The starting design is a 65-residue minibinder against a DUF306 domain-containing protein from Alphaproteobacteria. Every structure and outcome here is predicted, and none has been measured.

Target: MKKLCALFLGLMLAACSKDPASQIKGNDYILLDAPEGMEISLSFDAEAPKFYGQAVNRYFGNYELNGDKIKFSAIGSTMMAAPEPMMKAETEYFKNLGNIETVSFEDGNLVLKGGDTTLKFEQVDPE

Starting design: SIEDLKEIAKDYFREEYGPKVKRIEVKLLKKISDDDINEAILEVSIYDKDGNTEVVLVRIFYKDN

Here is the predicted structure of the unmutated complex.
């Protein structure tokens, strides 16, 4: 009764080598081409499927991930005020993040896509 | 669901405030539905072990599925 174990192990090893979950967990990212004067960060918890970051406000939530399919279905944030252009840019970012459907990597950059939306992030090196 | 949104807020503030937290209560204050995205304003009441209470507002953007 030992015949089936090797097959499952082979599949698991192949999946792990390219799994987006293993590539995002515990890593910190900064949005490329963010609006002038804004730095937008996105971080993934090392263990739980949690995300958090900062635009004007700190924001947070849980993500769902299955293969290359990722979903940020609810985004919570603090409610600090800022000049209207920054507040609009933050709201636009949250709406775009909520429309994301897939995750991939391009030259080490995190790429999130959904509909007409593309968000690209540079990884922040651990210090 | 609204209960899921409340749980997201509770988790965040429990981690933010750490082991001093005794209890967190979350109340839905306002809900705005839009074709593109929904918004909920939540009142988060944080009760610490020393008897102090802090109240903060949180906005959650979410989509119905």
């Amino acid at each position: 009764m030992k015949k089936l174990c090797a097959l499952f192990l082979g599949l698991m090893l192949a999946a792990c080598s390219k799994d987006p979950a293993s590539q995002i967990k515990g890593n910190d990212y900064i949005l490329l081409d963010a609006p002038e004067g804004m730095e937008i960060s996105l971080s993934f918890d090392a263990e739980a499927p949690k995300f958090y970051g900062q635009a004007v406000n700190r924001y947070f939530g849980n993500y769902e991930l299955n293969g290359d399919k990722i979903k940020f279905s609810a985004i919570g944030s603090t409610m600090m005020a800022a000049p209207e252009p920054m507040m609009k840019a933050e709201t636009e970012y949250f709406k775009n993040l909520g429309n994301i459907e897939t995750v991939s990597f391009e030259d080490g950059n995190l790429v999130l896509k959904g509909g007409d939306t593309t968000l690209k992030f540079e990884q922040v090196d651990p210090e | 669901s609204i209960e899921d949104l409340k749980e997201i807020a509770k988790d965040y503030f429990r981690e933010e405030y750490g082991p001093k937290v005794k209890r967190i209560e979350v109340k839905l204050l306002k809900k705005i539905s839009d074709d593109d995205i929904n918004e909920a304003i939540l009142e988060v009441s944080i009760y610490d072990k020393d008897g102090n209470t802090e109240v903060v507002l949180v906005r959650i953007f979410y989509k119905d599925n």

The binder's third strand pairs with the target, its Arg59, Phe61 and Lys63 making backbone hydrogen bonds to target Ser77, Ile75 and Ser73. From the binder's first helix, Ile8 and Tyr12 rest on target Phe60, while Glu15 and Glu16 form salt bridges to target Lys50 and Arg58. Each step makes substitutions in the working design, the best binder so far, and is judged against it.

Is the E7Q/I60V/F61Y variant predicted to bind worse? No, about equally, so it is set aside. Binder position 7 has no lasting contact either way. Val60 still meets target Gly76, and Tyr61 keeps phenylalanine's hold on target Ile75 and Phe94, as expected of conservative substitutions.

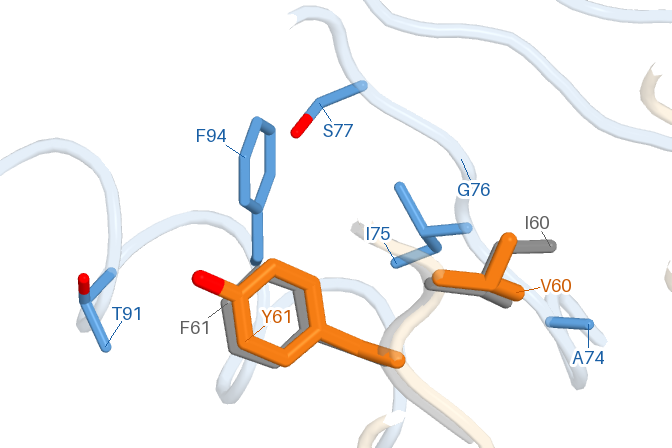
F61Y and I60V near target Ile75, Gly76 and Phe94, with old side chains gray, new ones orange and target residues blue. Throughout, dashed lines are the polar contacts of just the one model drawn; the discussion ignores those that don't recur across predictions.

How does Y12A/F61L/K63D affect the computed favourability of binding? It goes down. Binder Ala12 and Leu61 still touch target Phe60 and Phe94, but without aromatic rings. Asp63 loses lysine's hydrogen bonds to target Ser73 and Asn99. Any of these changes could contribute.

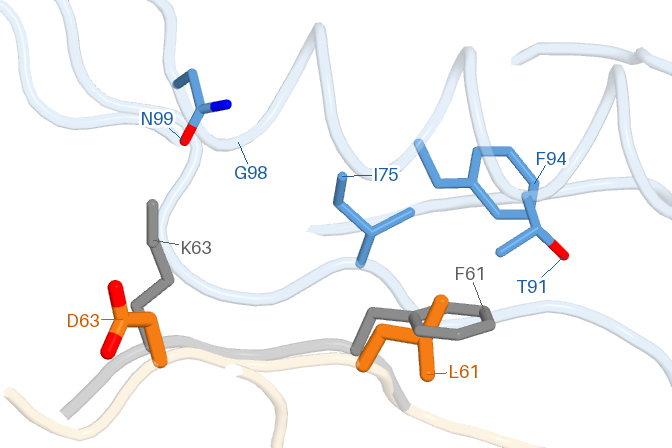
F61L and K63D near target Ile75, Phe94 and Asn99.

Keep, cut or indifferent on Y12R/E15Y/Y62E? Cut; predicted binding worsens sharply. Binder Arg12 reaches target Tyr52 as well as Phe60, but Tyr15 gives up the salt bridge to target Lys50. Glu62 sets a charge against target Ala74, probably a poor substitute for a ring on that nonpolar surface.

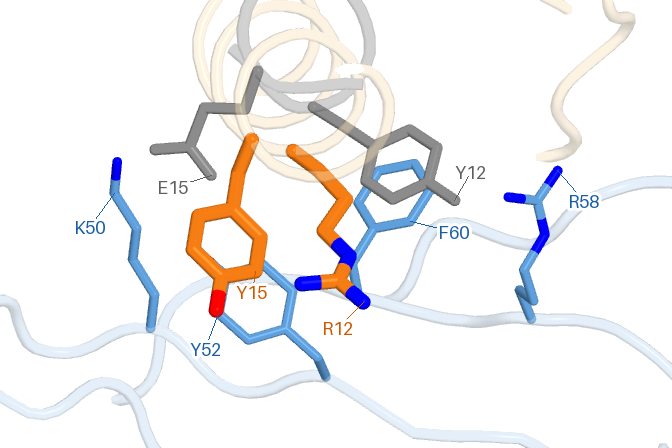
Y12R and E15Y near target Lys50, Tyr52 and Phe60.

What does V58T/R59N/I60V do to predicted affinity? It lowers it greatly. Binder Thr58 gains a hydrogen bond to the backbone of target Ser77, Asn59 keeps arginine's partners, and Val60 only grazes the target strand. Since I60V was tolerated earlier, suspicion falls on the small polar residues at 58 and 59, beside greasy target Met79.

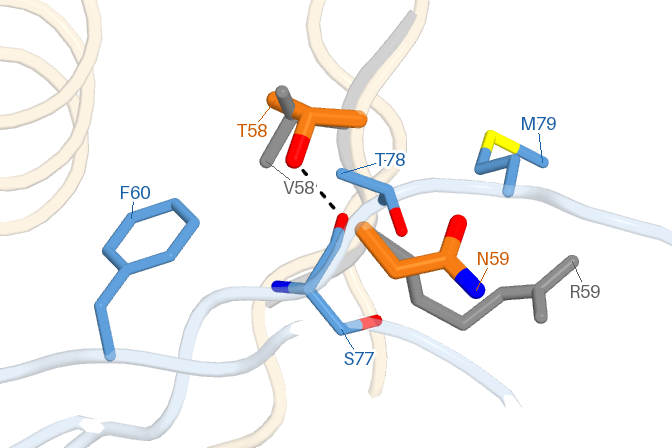
R59N and V58T near target Phe60, Ser77 and Met79.

Does Y62T/N65R make a better binder? No, a worse one in the prediction. Binder Thr62 merely brushes target Ala74, which tyrosine covered, and Arg65 loses a faint contact with target Lys71. The lost cover seems the likelier cause.

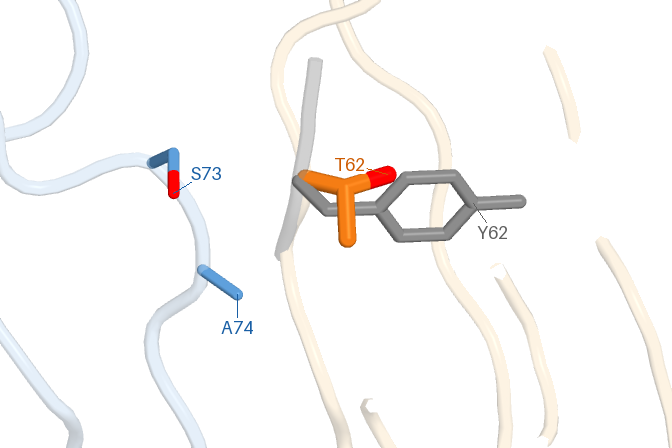
Y62T near target Ser73 and Ala74.

Is E16D/L57F/V58F expected to bind worse? Yes, far worse. Binder Asp16 retains the bridge to target Arg58, Phe57 adds backbone pairing with target Met79, and Phe58 presses on target Phe60, Gly76 and Ser77. Yet binder Ile60 leaves Gly76, so the added bulk may disturb how the strands fit.

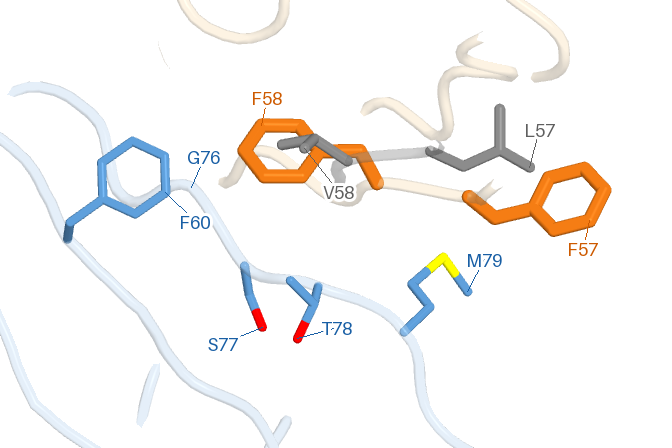
V58F and L57F near target Phe60, Gly76 and Met79.

What happens to the modelled favourability of binding with L5A/I60Y? It falls steeply. Binder Ala5 loses leucine's slight touch on target Ala74, while Tyr60 spreads from target Gly76 onto Ala74 and Ile75. The ring may be too large here, or trimming Leu5 may loosen the binder's core.

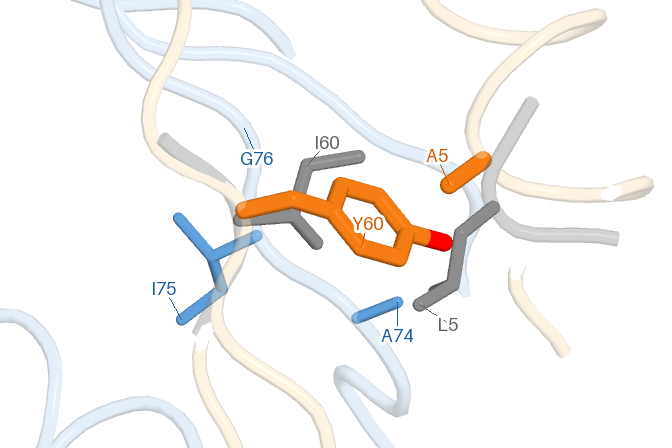
I60Y and L5A near target Ala74, Ile75 and Gly76.

What is the call on I8L/S33P/F61Y? Keep; predicted binding improves, and this becomes the working design. Binder Leu8 extends beyond target Phe60 to Gly61 and Ala74, although binder Ile60 slips off target Gly76. Tyr61 preserves the ring's contacts, and Pro33 sits in a loop without steady target contact. Leucine's wider reach is a plausible cause, but it is not tested alone.

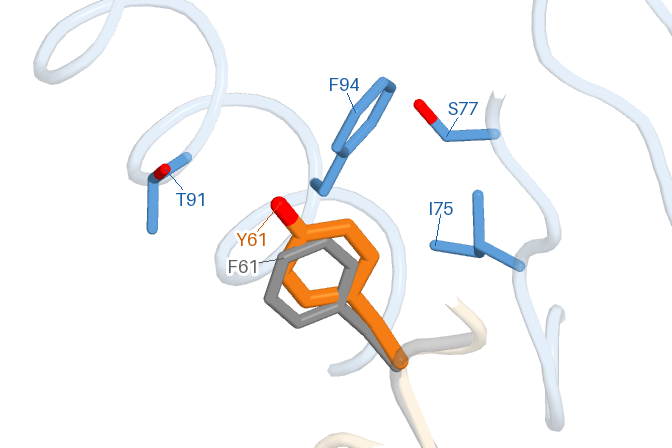
F61Y near target Ile75, Thr91 and Phe94.

Where does L5F/I41L/V58L leave predicted affinity? About unchanged, so it is not carried forward. Binder Phe5 now lies across target Phe60 and Ala74 to Gly76, Leu58 adds target Thr78, and Leu41 stays on target Met79. Meanwhile binder Leu8 leaves Ala74 and Asp36 loses a salt bridge to target Lys95, perhaps offsetting the gains.

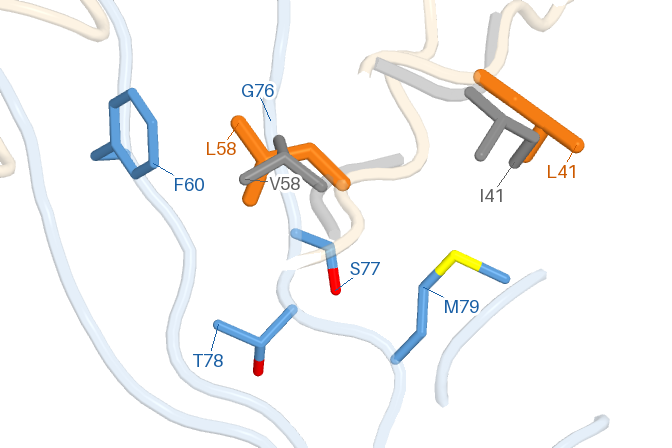
V58L and I41L near target Phe60, Thr78 and Met79.

Does L8T/I37V/K63Y improve the binder? No, it is predicted to be worse. Binder Thr8 trades packing on target Phe60 and Ala74 for a hydrogen bond to target Asn62. Val37 stays on target Lys95, and Tyr63 exchanges target Asn99 for Lys95 and Gly98. Binder Asp11 also replaces Glu15 at target Lys50. The new polar contacts may not repay the lost packing.

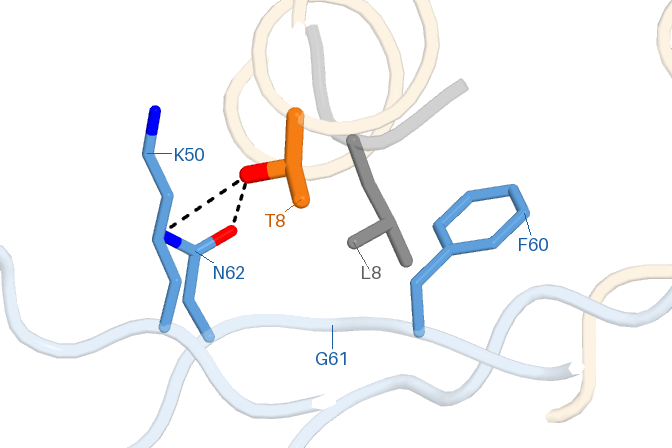
L8T near target Phe60, Gly61 and Asn62, with the old binder laid onto the new pose.

Is A9T/E39S/Y61W predicted to bind worse? Yes, worse. Binder Thr9, like alanine, only skims target Phe60, and position 39 has no steady partner. Trp61 keeps its backbone bond and adds packing on target Ile75 and Thr91. The contacts do not explain the decline, though tryptophan may be oversized.

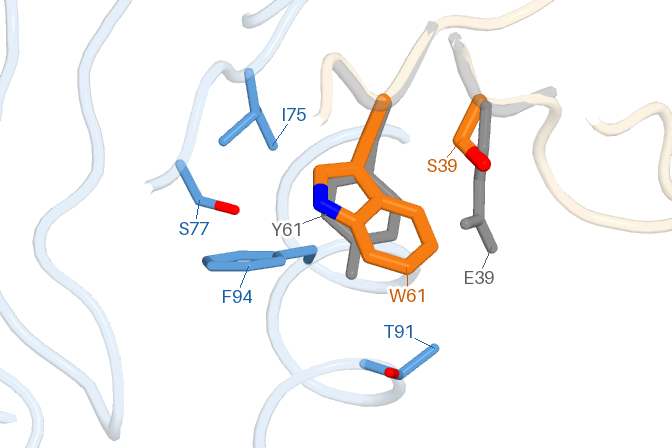
Y61W and E39S near target Ile75, Thr91 and Phe94.

How does D36S/R59H/Y61I affect the computed favourability of binding? It drops a long way. Binder Ser36 forfeits the salt bridge to target Lys95. His59 and Ile61 keep their backbone bonds and their neighbours, target Met79 and Phe94, but may cover them less well than a long arginine and a flat ring.

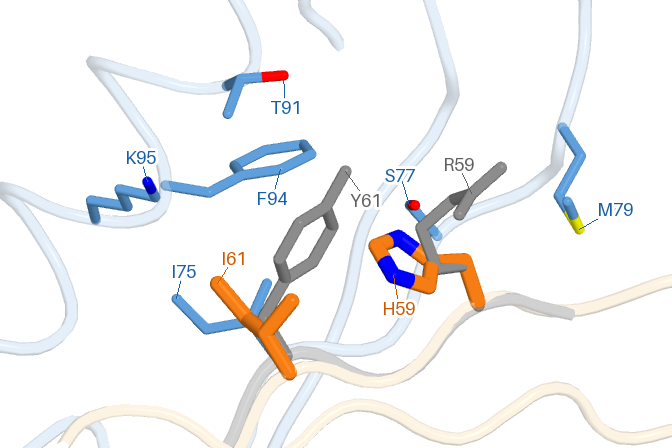
Y61I and R59H near target Met79, Phe94 and Lys95.

Keep, cut or indifferent on I37M/A40V? Keep; predicted binding improves, giving a new working design. Binder Met37 reaches past target Lys95 to Gly98, where a long flexible chain may settle against the helix. Val40 has no steady target contact but could favour the binder's second strand. Binder Leu57, Ile60 and Lys63 gain contacts along the target's edge, while Asp36 leaves target Lys95 and Leu8 leaves target Ala74. Neither substitution can be credited alone.

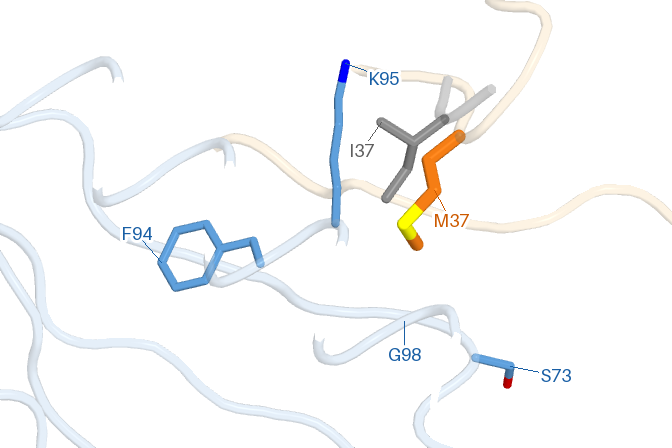
I37M near target Phe94, Lys95 and Gly98.

What does L42F/I60V do to predicted affinity? It leaves it much the same, and the working design stands. Binder position 42 stays out of the interface. Val60 holds target Gly76 but lets go of Ala74, again suggesting that a slightly smaller branched residue is acceptable.

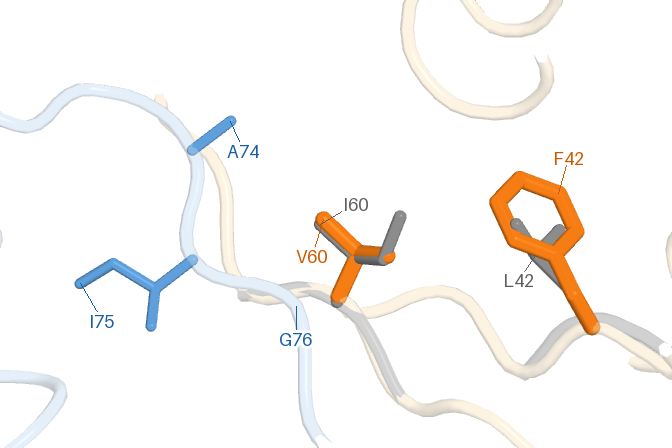
I60V and L42F near target Ala74, Ile75 and Gly76.

Does L8I/V58F/Y62I make a better binder? No, a far worse one in the prediction. Binder Ile8 loses leucine's hold on target Phe60 and Gly61, and Ile62 meets target Ala74 without a ring. Phe58 again lies against target Phe60, Gly76 and Ser77. Both variants carrying it fare badly, which suggests crowding without proving it.

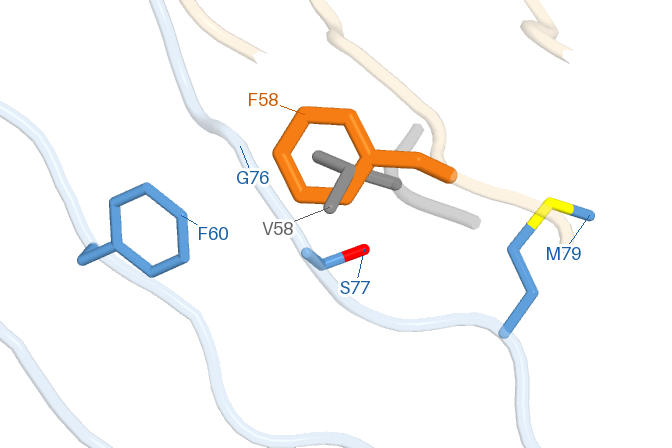
V58F near target Phe60, Gly76 and Ser77.

Is L8A/R59I expected to bind worse? Yes, worse. Binder Ala8 hardly reaches target Phe60, while Ile59 keeps the backbone bond and lies on target Ser77 and Met79. Binder Met37 and Ile60 also lose target Gly98 and Gly76, so the shorter side chains may unsettle the wider fit.

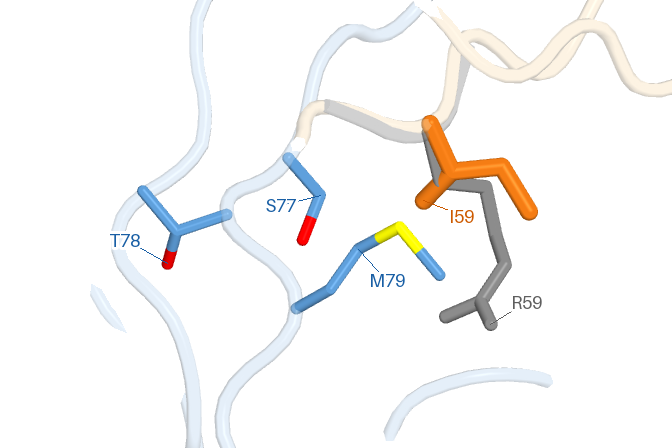
R59I near target Ser77, Thr78 and Met79.

The best design overall combines I8L/S33P/F61Y with I37M/A40V. It has a confidently modelled interface and is predicted to bind far better than the start.

Final design: SIEDLKELAKDYFREEYGPKVKRIEVKLLKKIPDDDMNEVILEVSIYDKDGNTEVVLVRIYYKDN

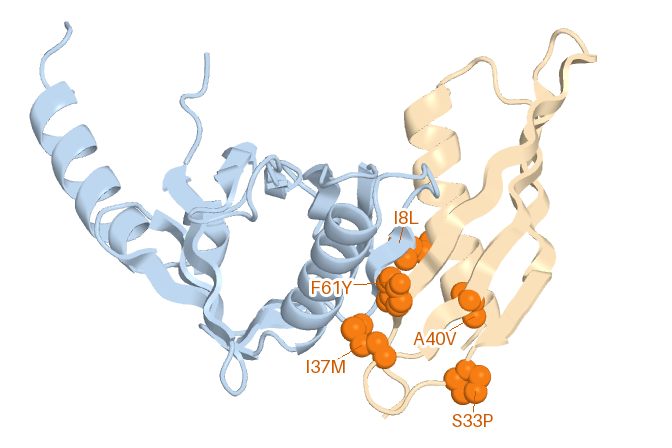
The whole final complex, with the target pale blue, the binder pale orange and side chains that differ from the start as orange spheres.

The predictions favour a binder strand that pairs with the target from Ser73 to Ser77. Along it, they prefer arginine at 59 beside target Met79, isoleucine or valine at 60 over target Gly76, tyrosine or phenylalanine at 61 against target Phe94, tyrosine at 62 over target Ala74, and lysine at 63 for target Asn99. Around it, they favour binder Leu8 and Tyr12 on target Phe60, glutamates at 15 and 16 facing target Lys50 and Arg58, and Met37 against target Lys95 and Gly98.

Because the substitutions come in groups, the cautions are tentative. The predictions disfavour large rings at binder positions 58 and 60, tryptophan or an aliphatic residue at 61, and small or polar replacements at 8, 12 and 62. Extra contacts alone do not ensure better predicted binding.